# Designing a minibinder against Gll2731

The target is the bacterial protein Gll2731.

Target sequence: MDYSIERQLSVALENRPGVLAAIGWTLAGEQVSIEALSVLDTIEQGVVRLVTSDPQRCKDILMRQGFYVIEADVLAIRLTDSPGALARLCQALADASVNIAYAYGSVPYPGQLTRLMVKVSHLERACQVIAALEV

Starting binder: GRFFLADALKFNEELLKGYSAEEVTIFKDGDDDYLQITFVKRDKDGNVIDTLIAYMNITKELQ

Computed backbone of the complex, before any changes:
Amino acid sequence: MDYSIERQLSVALENRPGVLAAIGWTLAGEQVSIEALSVLDTIEQGVVRLVTSDPQRCKDILMRQGFYVIEADVLAIRLTDSPGALARLCQALADASVNIAYAYGSVPYPGQLTRLMVKVSHLERACQVIAALEV
Amino acid sequence: GRFFLADALKFNEELLKGYSAEEVTIFKDGDDDYLQITFVKRDKDGNVIDTLIAYMNITKELQ
């Protein structure tokens, strides 16, 4: 199964309209593309998770604007469009005692594979499992 | 101010579950001061199995 390790940014957001849009415009103005994102809402604050075309530059930009930023490594897994591909991935990780903390995807295009971003409890073990996994 | 540690702990309570702070540094970037915290998750044998790195602007807190 095809995968890469991507540097994800988790960014603390104020729970108000327009904050995510402002981040989007800032990154676009700096030629940083958002390749995948996930937004979580908590009681007092939101969190956005970003995988971008330039994670180090994205971190610097957002850090300098005063955001609280957390870097983490996530798996970017290319799933086939076959039924059961996700279930096989999840089962293989479970059999290896690797927990999935969260997952989110990119928007698929016709004829293209879905990229699934996955945060796992044990990165190296997950990589070994995925590398051995048939589609 | 003195709110950034309490805010970091509360804000990231769920994001940092199972991690412990391994290293804390302060660095300058331009005219600003930043706090960098390296968080690690360890297995039962003590091996590092995951790392998170948090960044916070603390310029106002140091004024």
């Amino acid at each position: 199964m095809d995968y890469s390790i991507e540097r994800q940014l988790s960014v603390a957001l104020e729970n108000r309209p327009g904050v995510l849009a402002a981040i989007g415009w800032t990154l676009a103005g700096e030629q940083v593309s958002i390749e995948a994102l996930s937004v979580l809402d908590t009681i007092e604050q939101g969190v956005v998770r970003l995988v971008t075309s330039d994670p180090q530059r994205c971190k610097d930009i957002l850090m300098r604007q005063g955001f609280y930023v957390i870097e983490a490594d996530v798996l970017a897994i290319r799933l086939t469009d076959s039924p059961g591909a996700l279930a096989r991935l999840c089962q293989a990780l479970a059999d290896a005692s690797v927990n999935i903390a969260y997952a989110y995807g990119s928007v698929p295009y016709p004829g293209q594979l879905t990229r699934l971003m996955v945060k796992v409890s044990h990165l190296e073990r997950a990589c070994q499992v995925i590398a051995a996994l048939e589609v | 101010g003195r709110f950034f540690l309490a805010d970091a702990l509360k804000f990231n309570e769920e994001l940092l579950k199972g991690y412990s702070a391994e290293e804390v540094t302060i660095f300058k970037d331009g005219d600003d001061d930043y706090l960098q915290i390296t968080f690690v998750k360890r297995d039962k044998d003590g091996n590092v199995i995951d790392t998170l790195i948090a960044y916070m602007n603390i310029t106002k807190e140091l004024q």

All structures and outcomes here are computed, so each verdict reflects a modelled interface and not a laboratory measurement.

## Round 1: I49L, D50H, L52I

On the binder's third strand, I49 rests against target H122, D50 forms a salt bridge with target K119, and L52 contacts target A72. Is the target predicted to be bound less tightly after I49L, D50H and L52I?

Prediction: Yes, far less tightly. No reliable binding arrangement emerges. Losing the negative charge facing target K119 is a plausible cause, though the three changes cannot be separated. The starting binder remains the parent sequence, the best design so far, on which the next round builds.

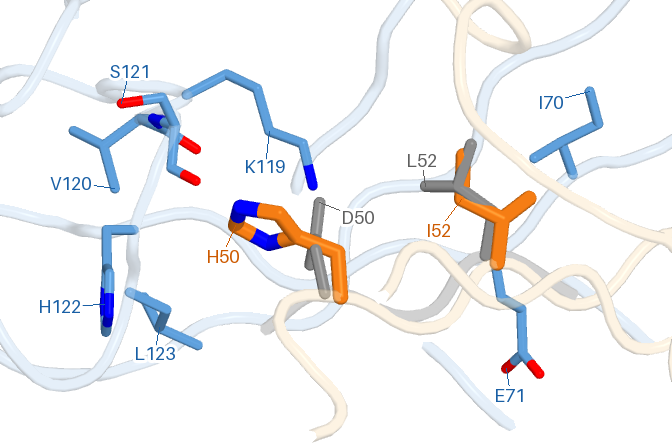
D50H and L52I near target K119 and H122, with old side chains in gray, new ones in orange and target residues in blue. Throughout, dashed lines are the polar contacts of just the one model drawn; the text follows the consensus of the predictions, so the two can differ.

## Round 2: L15I, D29E, Y34F

Binder L15 contacts target V47, D29 pairs with target R64, and Y34 lies against target M63. Would you expect L15I, D29E and Y34F to make this a better or a worse binder?

Prediction: A worse binder. I15 only grazes target T42 and V47, while F34 contacts target M63 and R64. E29 keeps the salt bridge but comes close to target D60, so repulsion between the two acids may contribute.

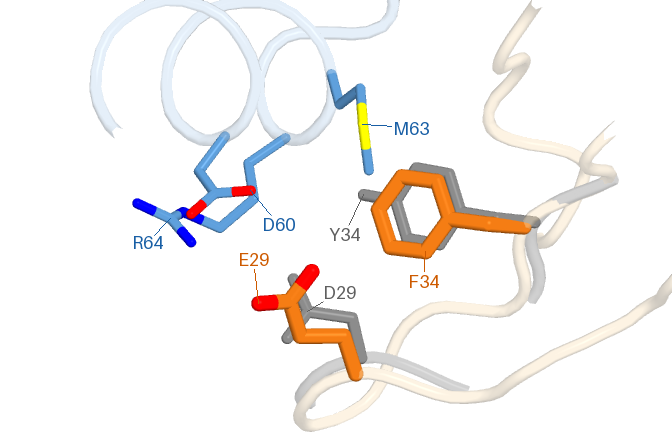
D29E and Y34F beside target D60, M63 and R64.

## Round 3: K10Y, Y34V, N57T

K10, in the binder's helix, forms a salt bridge with target E44. Binder Y34 contacts target M63, and binder N57 has no consistent partner. Would K10Y, Y34V and N57T be worth keeping for predicted binding?

Prediction: No, binding declines sharply. The binder cannot be placed with confidence. Tyrosine lacks lysine's charge and valine has less reach than an aromatic ring, so two contacts may fail together.

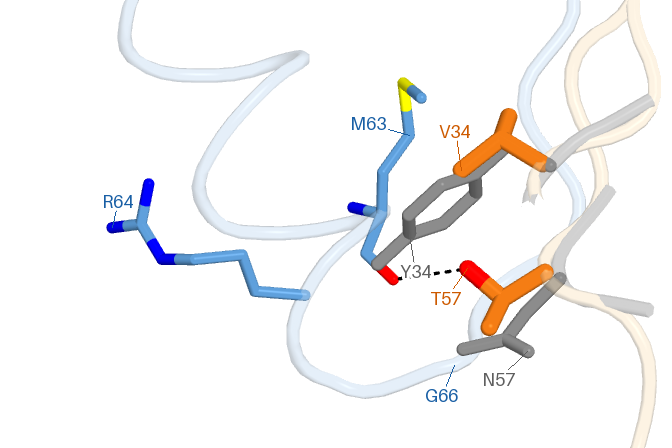
Y34V and N57T with target M63, R64 and G66.

## Round 4: D29Y, T51K, M56R

Binder D29 pairs with target R64, T51 brushes target E71 and A72, and M56 leans on target Y68. Do D29Y, T51K and M56R push the modelled affinity up or down?

Prediction: Down, a long way. Y29 hydrogen-bonds to target D60 and touches target R64, but the salt bridge is gone. K51 and R56 keep the old neighbors. Despite some new contacts elsewhere, binder K10 loses target E44 and binder F11 loses target V47. The two missing salt bridges probably outweigh the gains.

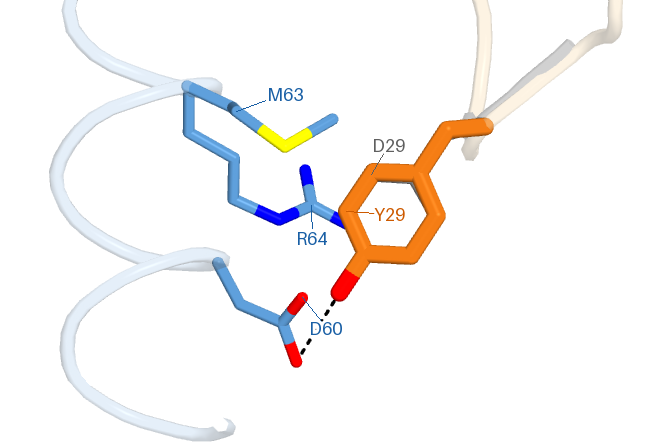
D29Y beside target D60, M63 and R64.

## Round 5: D29S, Y34R, M56Y

Binder D29, Y34 and M56 meet target R64, M63 and Y68, respectively. Is the D29S, Y34R, M56Y variant expected to be a poorer binder than the parent sequence?

Prediction: Yes, a much poorer binder, with no dependable model of the complex. Removing an acid while adding an arginine near target R64 may turn attraction into repulsion.

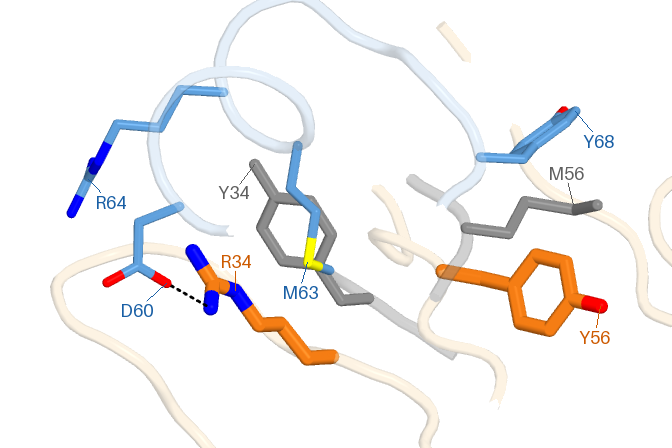
Y34R and M56Y near target M63, R64 and Y68.

## Round 6: L15V, L52E, M56L

Binder L15 sits against target V47, L52 against target A72, and M56 against target Y68. Would ordering L15V, L52E and M56L give me a better predicted binder than I have now?

Prediction: Yes, a better binder. All three contacts survive, E52 adds a salt bridge to target K119, and binder Y55 gains a hydrogen bond to target K59. Glutamate seems suited here because its carbon stem can pack while its tip pairs with lysine, although its share of the gain is not isolated. All three changes enter the parent sequence.

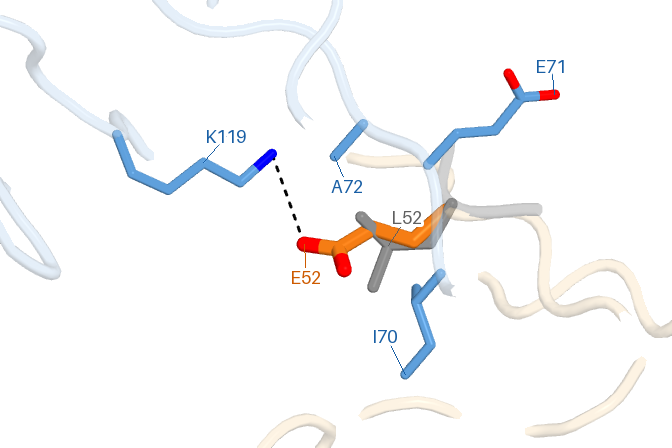
L52E with target A72 and K119.

## Round 7: G1K, F3P, A8E

Binder G1 skims target E14, F3 nestles against target A12, Q45 and Y68, and A8 also touches target Y68. Will the target be bound less tightly in the model after G1K, F3P and A8E?

Prediction: Yes, much less tightly, and the binder's placement becomes uncertain. Proline removes an aromatic ring and restricts the backbone, while glutamate puts charge at a packing site. Either could be responsible.

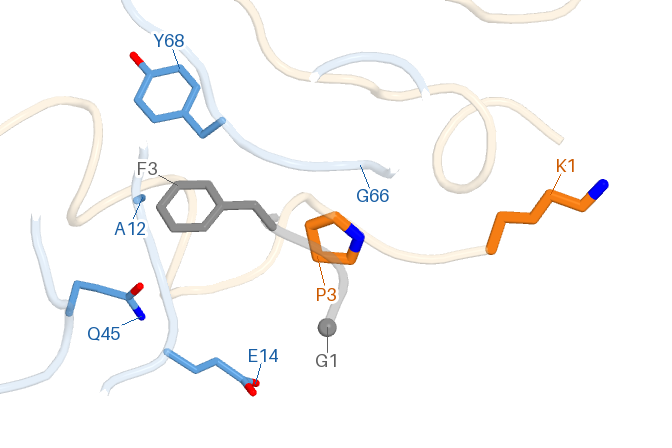
F3P and G1K, laid onto the earlier design's pose, near target A12, E14, Q45 and Y68.

## Round 8: A8S, D50E, Y55R

Binder A8 touches target Y68, and D50 pairs with target K119. Binder Y55 lies across target K59, M63 and E71, hydrogen-bonding to both charged residues. Do A8S, D50E and Y55R make a better or a worse predicted binder?

Prediction: A far worse binder. There is no trustworthy complex to inspect. An arginine beside target K59 might be repelled, but the other two changes could also matter.

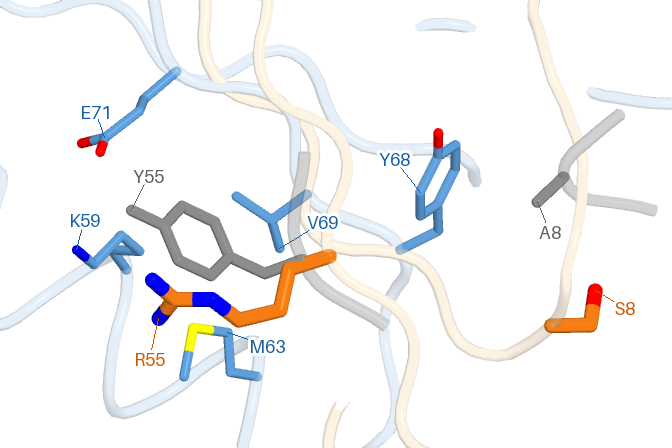
Y55R and A8S, overlaid on the earlier design's pose, with target K59, M63, Y68 and E71.

## Round 9: F11E, F27V, I53V

Binder F11 fits among target A12, Q45, V47, Y68 and I70. Binder F27 contacts target M63, and I53 meets target E71 through packing and a backbone hydrogen bond. If F11E, F27V and I53V are adopted, does modelled binding justify keeping them?

Prediction: No, binding declines steeply. E11 retains only target A12 and V47, V27 loses steady contact, and V53 keeps just the backbone bond. Replacing a ring with a charge in a largely hydrophobic patch is probably costly.

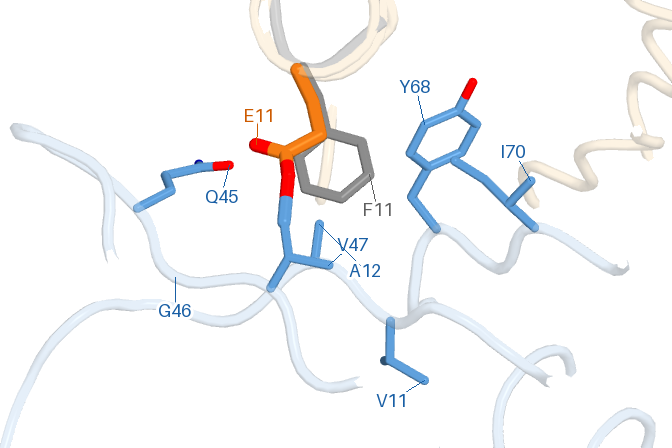
F11E among target A12, Q45, V47, Y68 and I70.

## Round 10: F4T, V24Q, A54G

Binder F4 and V24 make no lasting target contact, while A54, on the third strand, rests on target Y68. In your opinion, do F4T, V24Q and A54G move the predicted affinity up or down?

Prediction: Up. T4 and Q24 still have no steady partner, G54 only skims target Y68, V69 and I70, and binder Y55 loses its hydrogen bond to target K59. The contacts do not explain the gain. All three changes join the parent sequence.

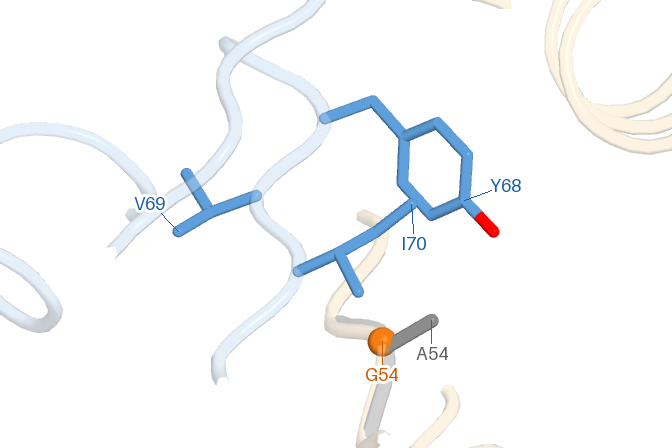
A54G beside target Y68, V69 and I70.

## Round 11: K10I, N12L, L56V

Binder K10 pairs with target E44, N12 hydrogen-bonds to target Y68, and L56 leans on the same tyrosine. Is the K10I, N12L, L56V variant predicted to bind more poorly than the parent sequence?

Prediction: Yes, more poorly. I10 touches target E44 without a salt bridge, L12 shifts to target I70, and V56 stays on target Y68. Added hydrophobic contact apparently fails to replace the two polar interactions.

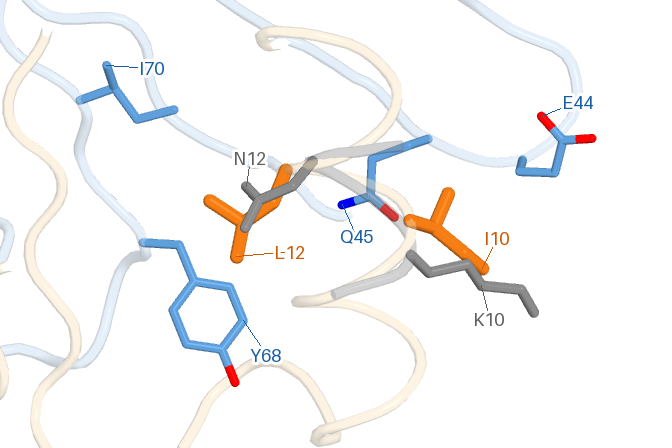
N12L and K10I near target E44, Y68 and I70.

## Round 12: R2T, A8Y, V15A

Binder R2 grazes target G66, A8 contacts target Y68, and V15 now only brushes target V47 and R49. Should I expect a better binder if I order R2T, A8Y and V15A?

Prediction: No, an equivalent binder. T2 skims target E14, Y8 stays against target Y68, and A15 contacts target V47. These positions seem to allow some variation in size. The parent sequence stays unchanged.

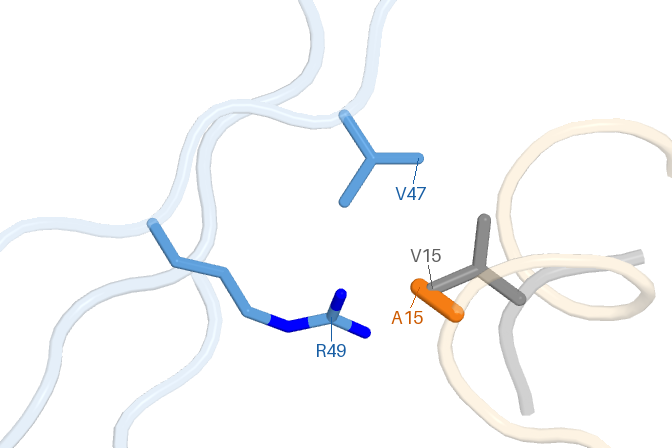
V15A next to target V47 and R49.

## Round 13: F39Y, I49V, E52I

Binder F39 lightly touches target Y68. Binder I49 contacts target S121 and H122, with a backbone hydrogen bond to the latter, and E52 pairs with target K119. Is the target expected to be held less tightly after F39Y, I49V and E52I?

Prediction: Yes, far less tightly. Y39 remains peripheral, and V49 keeps only its packing against target H122. I52 contacts target I70 and A72 but cannot form the salt bridge, a likely source of the decline that fits round 6.

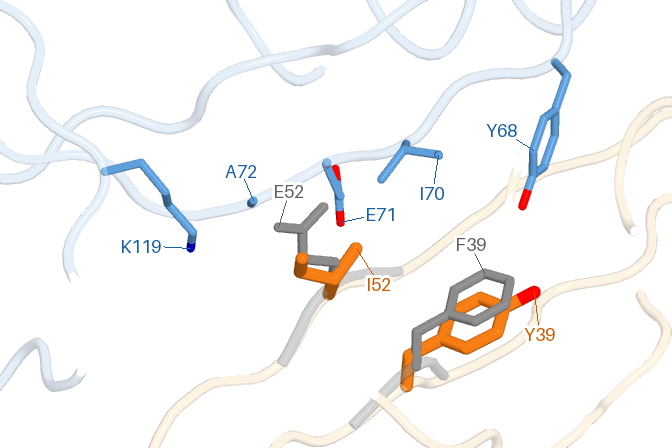
E52I and F39Y with target Y68, I70, A72 and K119.

## Round 14: R2P, K17P, F39L

Binder R2 and F39 make glancing contact with target G66 and Y68, respectively, and binder K17 has no regular partner. Could you assess whether R2P, K17P and F39L make the modelled binder better or worse?

Prediction: Neither; it stays comparable. Both prolines sit in loops without steady target contact, and L39 still grazes target Y68, so little seems to depend on these side chains. The changes are not carried forward.

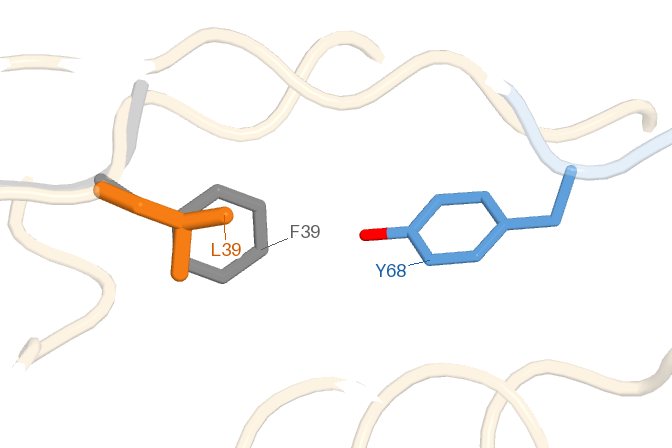
F39L near target Y68.

## Round 15: E14D, D29E, Y34I

Binder E14 hydrogen-bonds to target T42, D29 pairs with target R64, and Y34 rests on target M63. Would E14D, D29E and Y34I be worth adopting for predicted binding?

Prediction: No, binding declines. D14 and I34 hardly reach their partners, and binder F27 also loses target M63. As in round 2, E29 keeps its salt bridge but approaches target D60. Thinner packing and charge repulsion may both contribute.

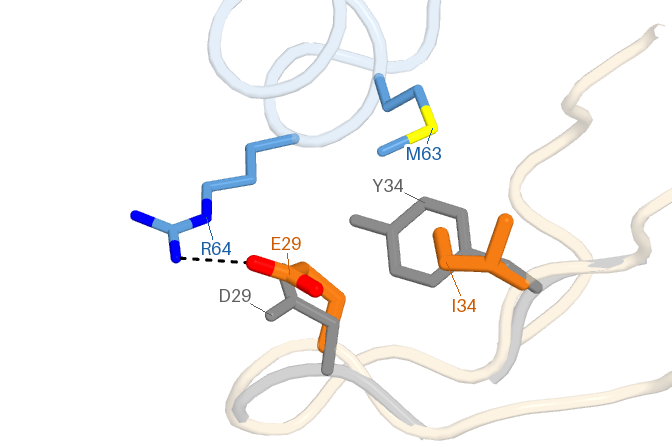
D29E and Y34I beside target M63 and R64.

## Round 16: A8L, F11L, G54L

Binder A8 contacts target Y68, F11 covers the patch around that tyrosine, and G54 skims target Y68, V69 and I70. Do A8L, F11L and G54L send the computed affinity up or down?

Prediction: Down, by a wide margin. L8 loses steady contact, L11 touches the patch only faintly, and L54 meets target I70. Hydrogen bonds from binder N12 to target Y68 and from binder I49 to target H122 disappear. Losing the ring while adding bulk nearby may unseat the helix.

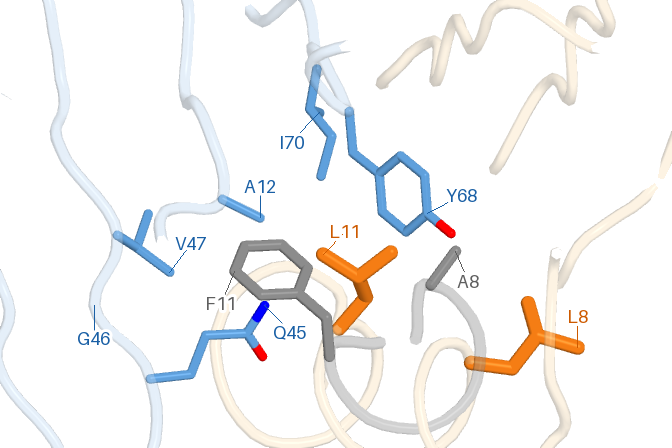
F11L and A8L near target A12, V47, Y68 and I70.

## Round 17: R2H, I49Q, Y55V

Binder R2 brushes target G66, I49 meets target S121 and H122, and Y55 spans target K59, M63 and E71. Would ordering R2H, I49Q and Y55V give me a better predicted binder?

Prediction: No, an equivalent one, so the parent sequence stays. H2 has no steady partner, and Q49 touches target H122 without the backbone bond. V55 retains contact with target M63 and the backbone hydrogen bond to target V69, which may be what matters most at this position.

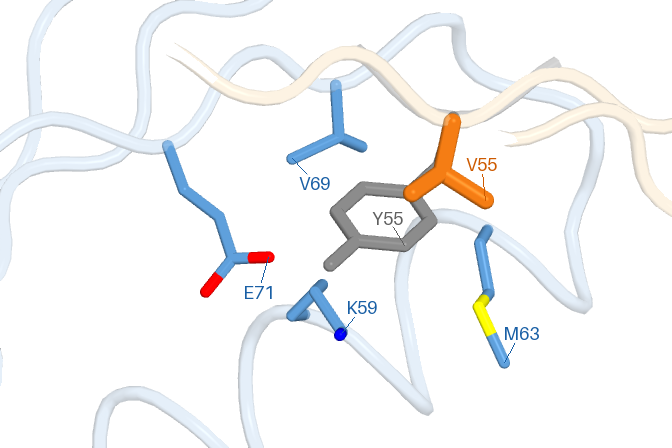
Y55V with target K59, M63, V69 and E71.

## Which design comes out best?

The round 10 design is predicted to bind far better than the start, with a confidently modelled interface. It carries L15V, L52E and M56L together with F4T, V24Q and A54G.

Final sequence: GRFTLADALKFNEEVLKGYSAEEQTIFKDGDDDYLQITFVKRDKDGNVIDTEIGYLNITKELQ

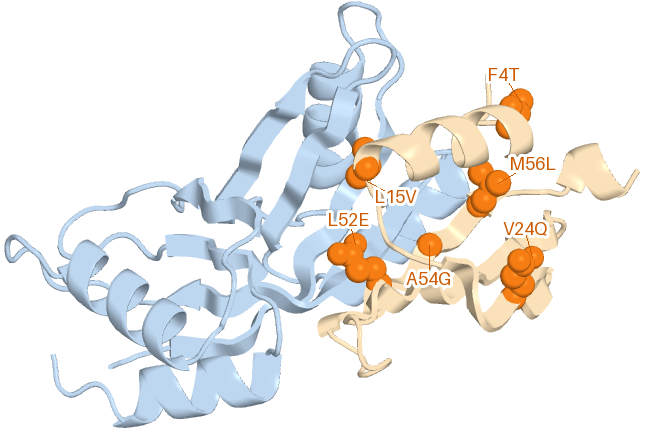
The final complex, with the target in pale blue, the binder in pale orange and side chains that differ from the start as orange spheres.

## What does this target want from a binder?

The predictions favor a binder strand paired with the target's strand, through backbone hydrogen bonds from binder positions 53 and 55 to target E71 and V69. Around target Y68, they favor aromatic rings at binder positions 3 and 11, a hydrogen-bonding asparagine at 12, a very small residue at 54 and leucine at 56. Aromatic residues at binder positions 27 and 34 suit target M63.

They also favor matched charges: binder K10 for target E44, binder D50 and E52 for target K119, and the short acid D29 for target R64, since glutamate there strays toward target D60.

Designs fare worse when they give up these salt bridges, remove the ring at binder position 11, or put a smaller aliphatic residue at 27 or 34. Binder positions 2, 8, 15, 17, 39, 49 and 55 each accept at least one alternative with little predicted effect. Because every round combines three changes, these preferences for single positions remain inferences.